User: The target is phage tail assembly chaperone G from Lactobacillales: MAISISFKVDGKMNTFKKDDIYFSDNIRAVKHTIVQSKFYNSDDPTPEKYEEMQDDFCEMIADIFNNEFSADQFKRGLSLSSHKKAEEIFTLALGGKVKKDEKEKK

The starting nanobody, numbered sequentially, is: EVQLVESGGGVVQPGGSLRLSCAASGFTISRYYMAWYRQAAGIERELIASISPFDVTFYVDSVKGRFTISRDNSENTMYLQMNSLRAEDTGLYYCARQNGPFAPNGYWGQGTLVTVSS

Backbone model:
């Protein structure tokens, strides 16, 4: 499954591509869900803890794209449209763990 | 303290529409992933749609194009618009608060029943 993401690097739009989502990408995405759970289950959610969670999201995206860009480059170049695409990539990397129509599987 | 209350279920003919509501209290709905699940008789509860804090939505293939998840942050309420309903859509519909796109965190409503009958 080919994926791509575009964001600004040094003021210029760049597009990064990947030929497929691999099992290592799934593992990395699952690790991020653990970080999300730590934040959302926290009794003391601070702005610093929120930023740590979002920094891990940016690291995950960079890892999925084989670190062709750094998490910091992605974080600094992120627009609202780039963020939506990144969230879609995260969902795809999780493998769409939700079941398809049950009538065909069971 | 945290509560989710579903409403809007009912009996509808195939091809019909319903809108479900999930009223949240004890937390701010816009800060969490939220989701709708459904449970047919004798089957495990299954995710059908989710919405992120940034309004990124996910749908399972069986409902994609027919169902729309949304929320009204001013009313602290999530919605599921269900169009072109089919008999296989019959079941109990639950809203859930989540830690991620597929990660329920233990807060569920009591469910609202949707029956699609010919």

Advisor: Every structure and effect here comes from comparing computed models, not from measurement.

User: True or false: R31I with G100S boosts the binder's affinity.

Advisor: True, predicted affinity goes up. In CDR1, R31 only grazes target Y40, whereas I31 hydrogen-bonds to it through the backbone and rests against target F39. In CDR3, S100 trades glycine's faint contact with target Q36 for packing on T33. Either closer fit may help, and this mutant becomes the incumbent.

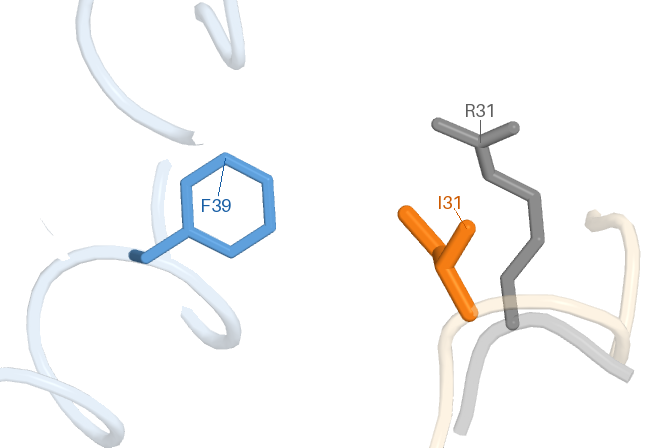
R31I beside target F39, with the old side chain gray, the new orange and target residues blue. Each close-up shows one of several predicted models, with close polar atoms joined by dashes; only those that persist from model to model count as bonds in the text.

User: What happens to binding when the incumbent carries N99Y and F102L?

Advisor: It probably deteriorates. In CDR3, Y99 spreads across target T33, S37 and Y40 but loses asparagine's hydrogen bond to S37. L102 keeps target T91 and L94 but no longer reaches G96.

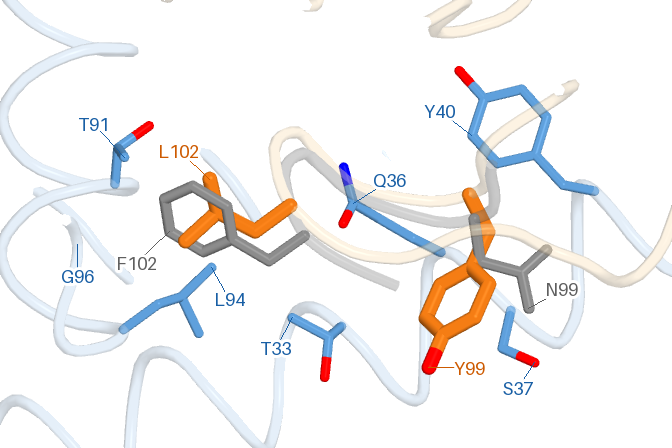
N99Y and F102L with target S37, Y40, T91 and L94.

User: Assess whether F102H with N105L damages binding.

Advisor: It does; predicted binding suffers badly. F102 covers target T91, L94 and G96, while N105 in CDR3 skims target Y40 and N41. The mutant cannot be placed reliably, but histidine may be too polar for phenylalanine's patch.

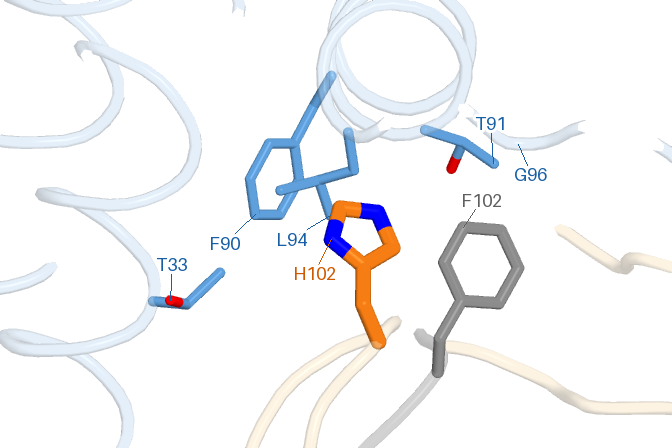
F102H overlaid on the incumbent's pose, near target T91, L94 and G96.

User: True or false: S52R with V56N raises affinity.

Advisor: False; modelled affinity goes down. In CDR2, R52 exchanges serine's faint contact with target E87 for a hydrogen bond to T91. N56 keeps target K84 but loses valine's packing on E87, which may outweigh that bond.

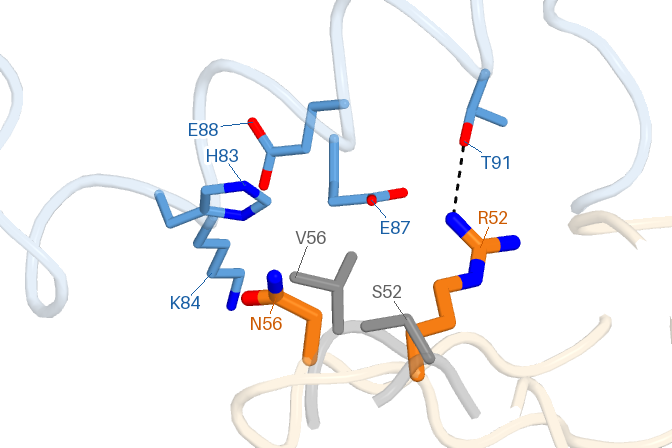
S52R and V56N with target K84, E87 and T91.

User: What happens with F54R and F102S?

Advisor: Binding probably deteriorates sharply, and no dependable pose emerges. The binder loses the CDR2 ring against target H83 and the CDR3 ring against T91, L94 and G96. Polar replacements plausibly cannot supply that packing.

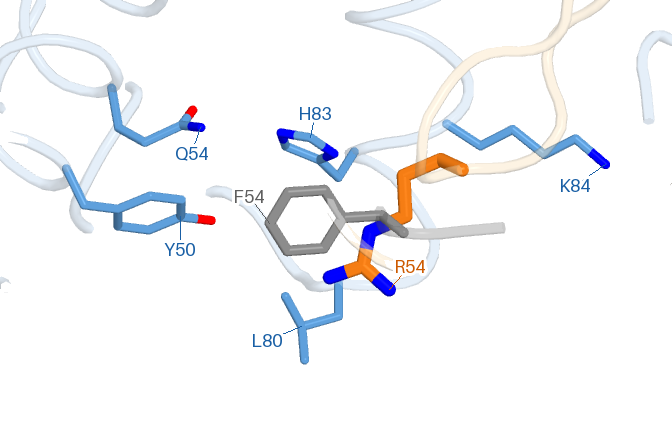
F54R near target L80, H83 and K84.

User: Assess whether S30G with N105D harms binding.

Advisor: It does; predicted binding suffers greatly. CDR1 position 30 has no lasting contact either way, and D105 still brushes target N41, losing only a faint touch on Y40. These contacts don't explain the drop.

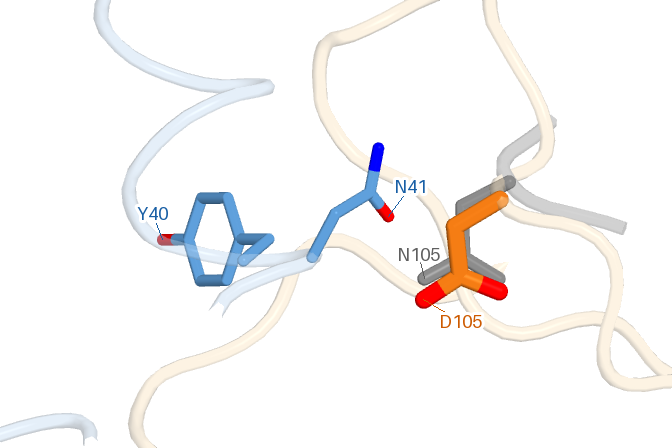
N105D beside target Y40 and N41.

User: True or false: V56D with S100L boosts affinity.

Advisor: False; expected affinity falls steeply, with no trustworthy pose. V56 lies against target K84 and E87, so aspartate may be repelled by the glutamate. Leucine may crowd the spot where S100 meets target T33.

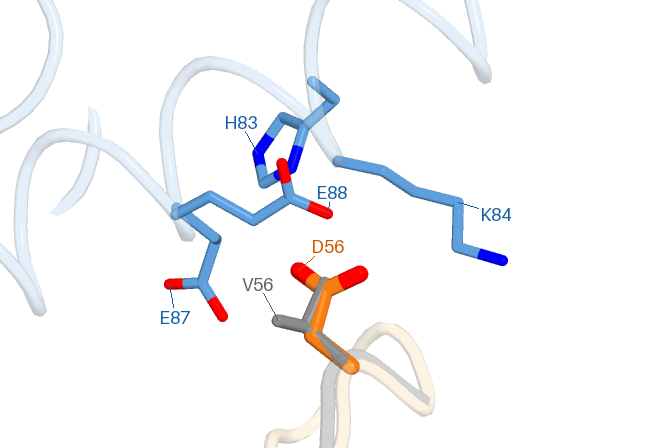
V56D overlaid on the incumbent's pose, near target K84, E87 and E88.

User: What happens when the binder carries N99V and F102T?

Advisor: Binding probably weakens greatly, and the new contacts are uncertain. Valine's side chain cannot make N99's hydrogen bond to target S37, and threonine is likely too small to span target T91, L94 and G96.

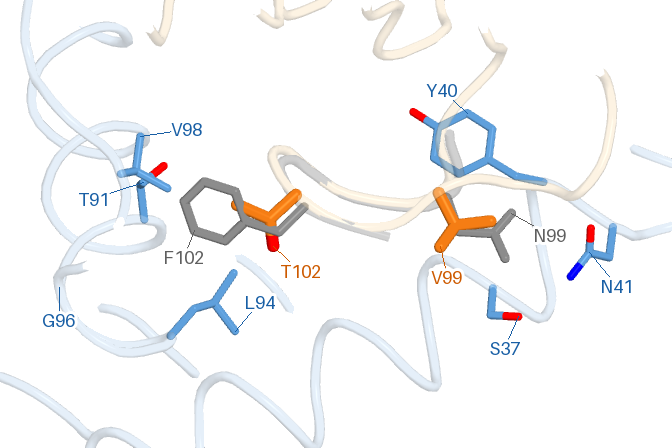
N99V and F102T with target S37, Y40, T91 and L94.

User: Assess whether V56A with F58Y damages binding.

Advisor: It doesn't; predicted binding improves. In CDR2, A56 lets go of target K84 but stays against E87, while the ring at 58 moves from target V98 to T91. Tyrosine's polar tip may suit that threonine's surroundings, though neither replacement is tested alone. Both join the incumbent.

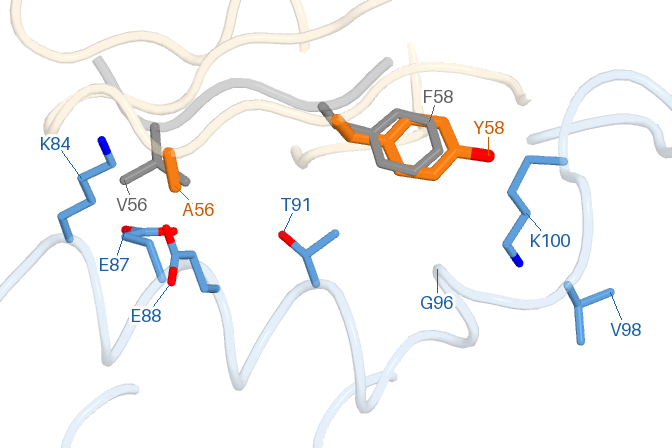
V56A and F58Y with target K84, E87, T91 and V98.

User: True or false: S52Y with D55E increases affinity.

Advisor: False; computed affinity drops sharply. Y52 leaves target E87 to pack and hydrogen-bond with H83, and E55 loses a faint CDR2 contact with target K84. The binder shifts, perhaps to accommodate tyrosine's bulk, separating Y33 from target E87 and F102 from target T91.

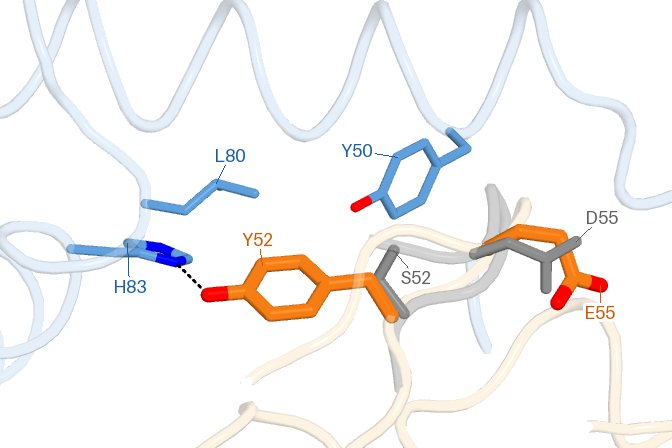
S52Y and D55E near target Y50, L80 and H83, with the incumbent overlaid on the mutant's pose.

User: What happens with Y32E and F102L?

Advisor: Binding probably deteriorates severely. E32 in CDR1 still meets target Y40, but without an aromatic ring. L102 holds target L94 while losing T91 and G96. The binder's P101 picks up T91, apparently without compensating.

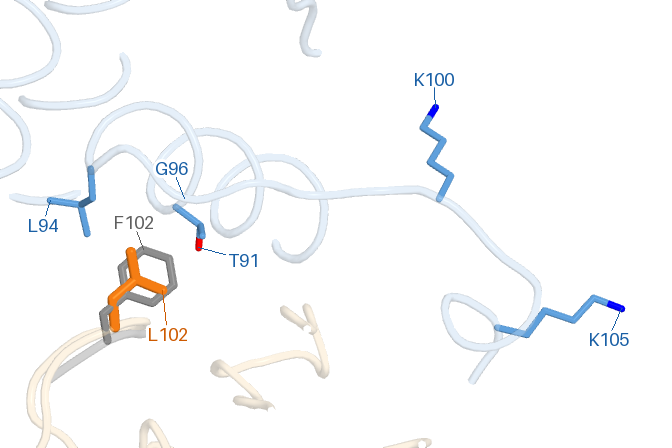
F102L near target T91, L94 and G96.

User: Assess whether Y33R with F102Y hurts binding.

Advisor: It does; modelled binding suffers heavily, leaving the pose unresolved. Y33 in CDR1 hydrogen-bonds to target Q36 and E87 and packs against Y40 and E87, an arrangement arginine may not reproduce. Y102's hydroxyl may also fit poorly near target L94.

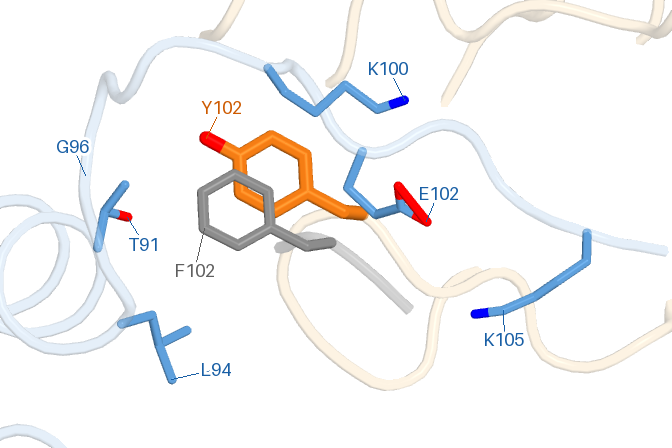
F102Y near target T91, L94 and G96.

User: True or false: P101L with F102L boosts affinity.

Advisor: False; predicted affinity plunges. L101 leaves proline's hydrophobic partners, target F90 and L94, for E87, and L102 merely grazes target T91. The pose shifts, breaking N99's bond to target S37 and S100's contact with target T33. Proline's rigidity may hold CDR3 in shape.

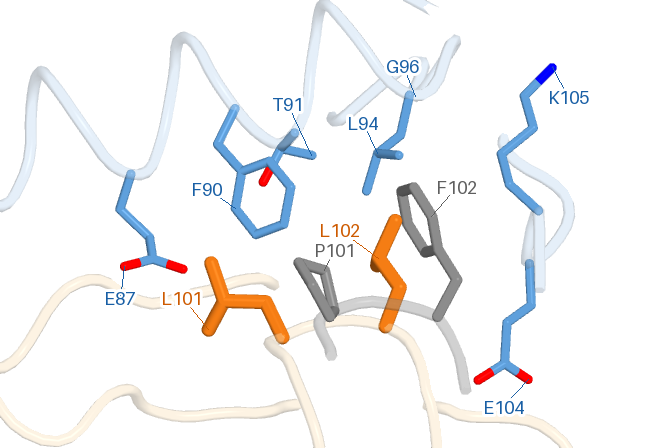
P101L and F102L with target E87, F90, T91 and L94.

User: What happens when the binder carries Y58F and N99L?

Advisor: Binding probably weakens. F58 moves from target T91 to K97. L99 still lies against target S37 and Y40 but loses the hydrogen bond to S37. Either missing polar group could matter.

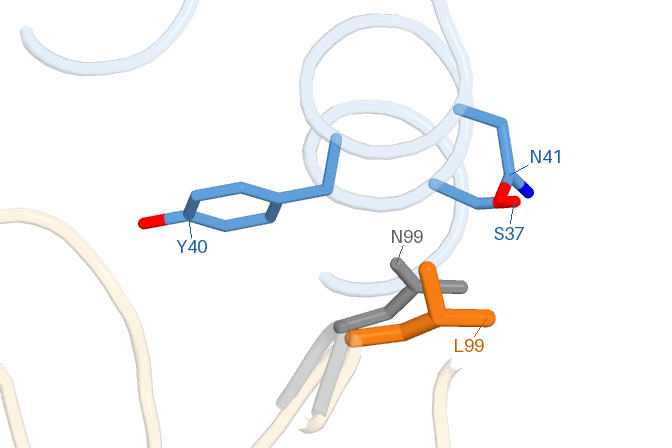
N99L with target S37, Y40 and N41.

User: Assess whether F54N with S100T damages binding.

Advisor: It does; expected binding suffers badly, with no reliable placement. Asparagine lacks the broad surface F54 lays against target L80 and H83, and threonine's extra methyl may crowd target T33.

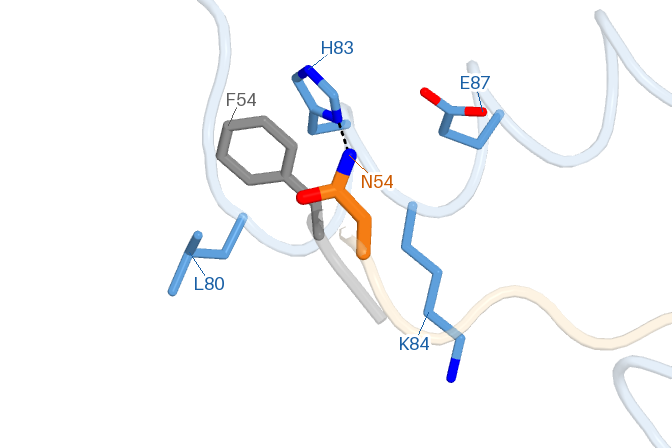
F54N near target L80 and H83.

User: True or false: I31P with Y32H raises affinity.

Advisor: False; computed affinity goes down. P31 keeps the backbone hydrogen bond to target Y40, and H32 still packs there. Elsewhere, Y33 loses target Y40 and F54 loses target L80, but other contacts form, including a hydrogen bond from N99 to target N41, so the cause is unclear.

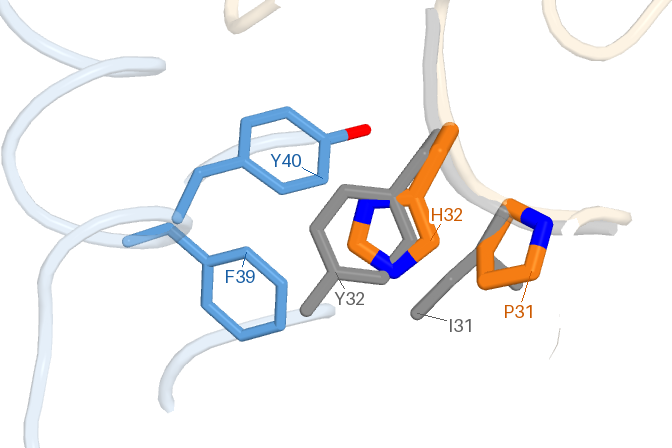
I31P and Y32H beside target F39 and Y40.

User: What happens with S100I and A103L?

Advisor: Binding probably deteriorates greatly, and the pose is uncertain. S100 sits against target T33, where branched isoleucine may not fit. A103 in CDR3 has no stable contact, though leucine could disturb the loop.

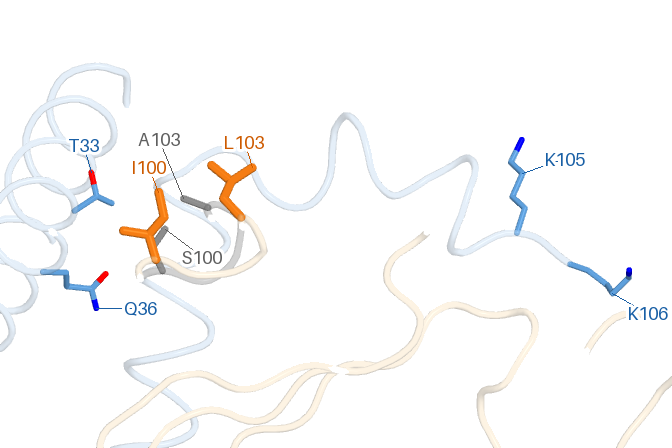
S100I and A103L with target T33, Q36, K105 and K106.

User: Assess whether D55Y with A103Y harms binding.

Advisor: It doesn't; predicted binding is about level. Position 55 still only skims target K84, and 103 still lacks a steady partner, so both rings probably lie outside the main interface. The incumbent stays.

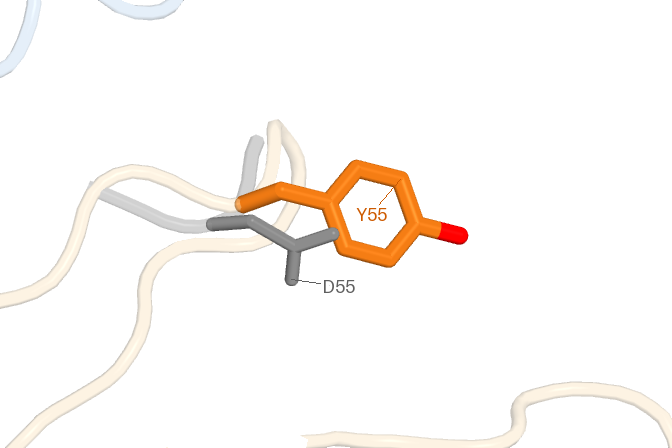
D55Y, with no target residue close enough to draw.

User: True or false: A56N with F102D boosts affinity.

Advisor: False; modelled affinity falls sharply, without a credible pose. Aspartate would put charge where F102 covers target T91, L94 and G96, a likely penalty. Asparagine may also fit less neatly than alanine against target E87.

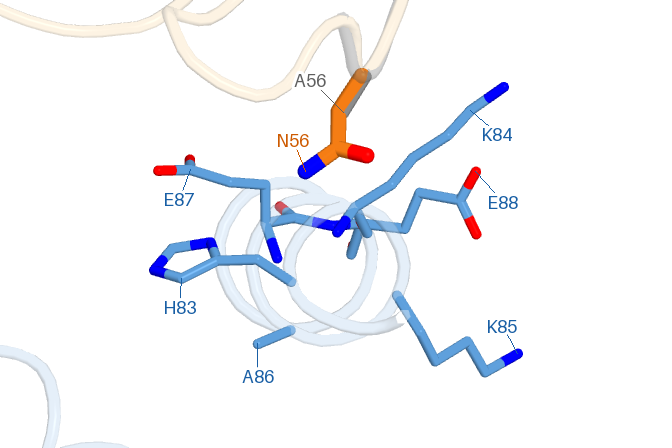
A56N overlaid on the incumbent's pose, near target K84, E87 and E88.

User: Which design is best overall?

Advisor: The mutant carrying R31I, V56A, F58Y and G100S is predicted to bind far better than the start, with moderate confidence in its interface: EVQLVESGGGVVQPGGSLRLSCAASGFTISIYYMAWYRQAAGIERELIASISPFDATYYVDSVKGRFTISRDNSENTMYLQMNSLRAEDTGLYYCARQNSPFAPNGYWGQGTLVTVSS

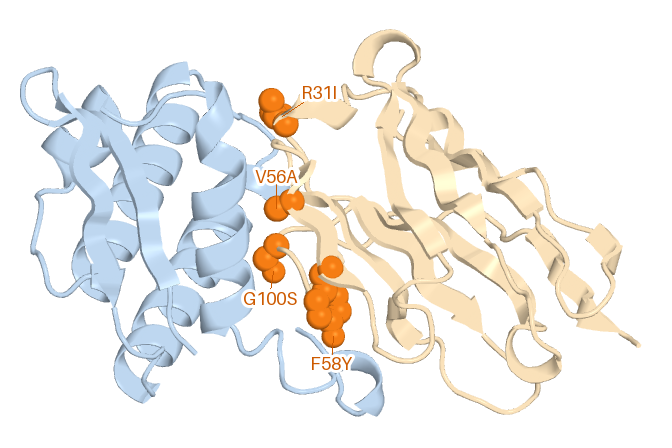
The final complex, with the target pale blue, the binder pale orange and replaced side chains as orange spheres.

User: What does this target want from a binder?

Advisor: The predictions favor hydrophobic packing on its helices: P101 against target F90 and L94, F102 against target T91, L94 and the loop residue G96, and F54 against target L80 and H83. They also favor well-placed hydrogen bonds, from Y33 to target Q36 and E87, from N99 to target S37, and from the backbone at 31 to target Y40, where Y32 also packs.

Small side chains appear to suit binder positions 52 and 56 beside target E87, and 100 beside target T33, while tyrosine at 58 meets target T91. Positions 55 and 103 tolerate tyrosine without clear gain.

Because the replacements come in pairs, individual roles are inferred. Still, the predictions argue against replacing F102, stripping the interface's aromatic rings, enlarging 52 or 100, putting polar side chains at 56, or giving up N99's hydrogen bond.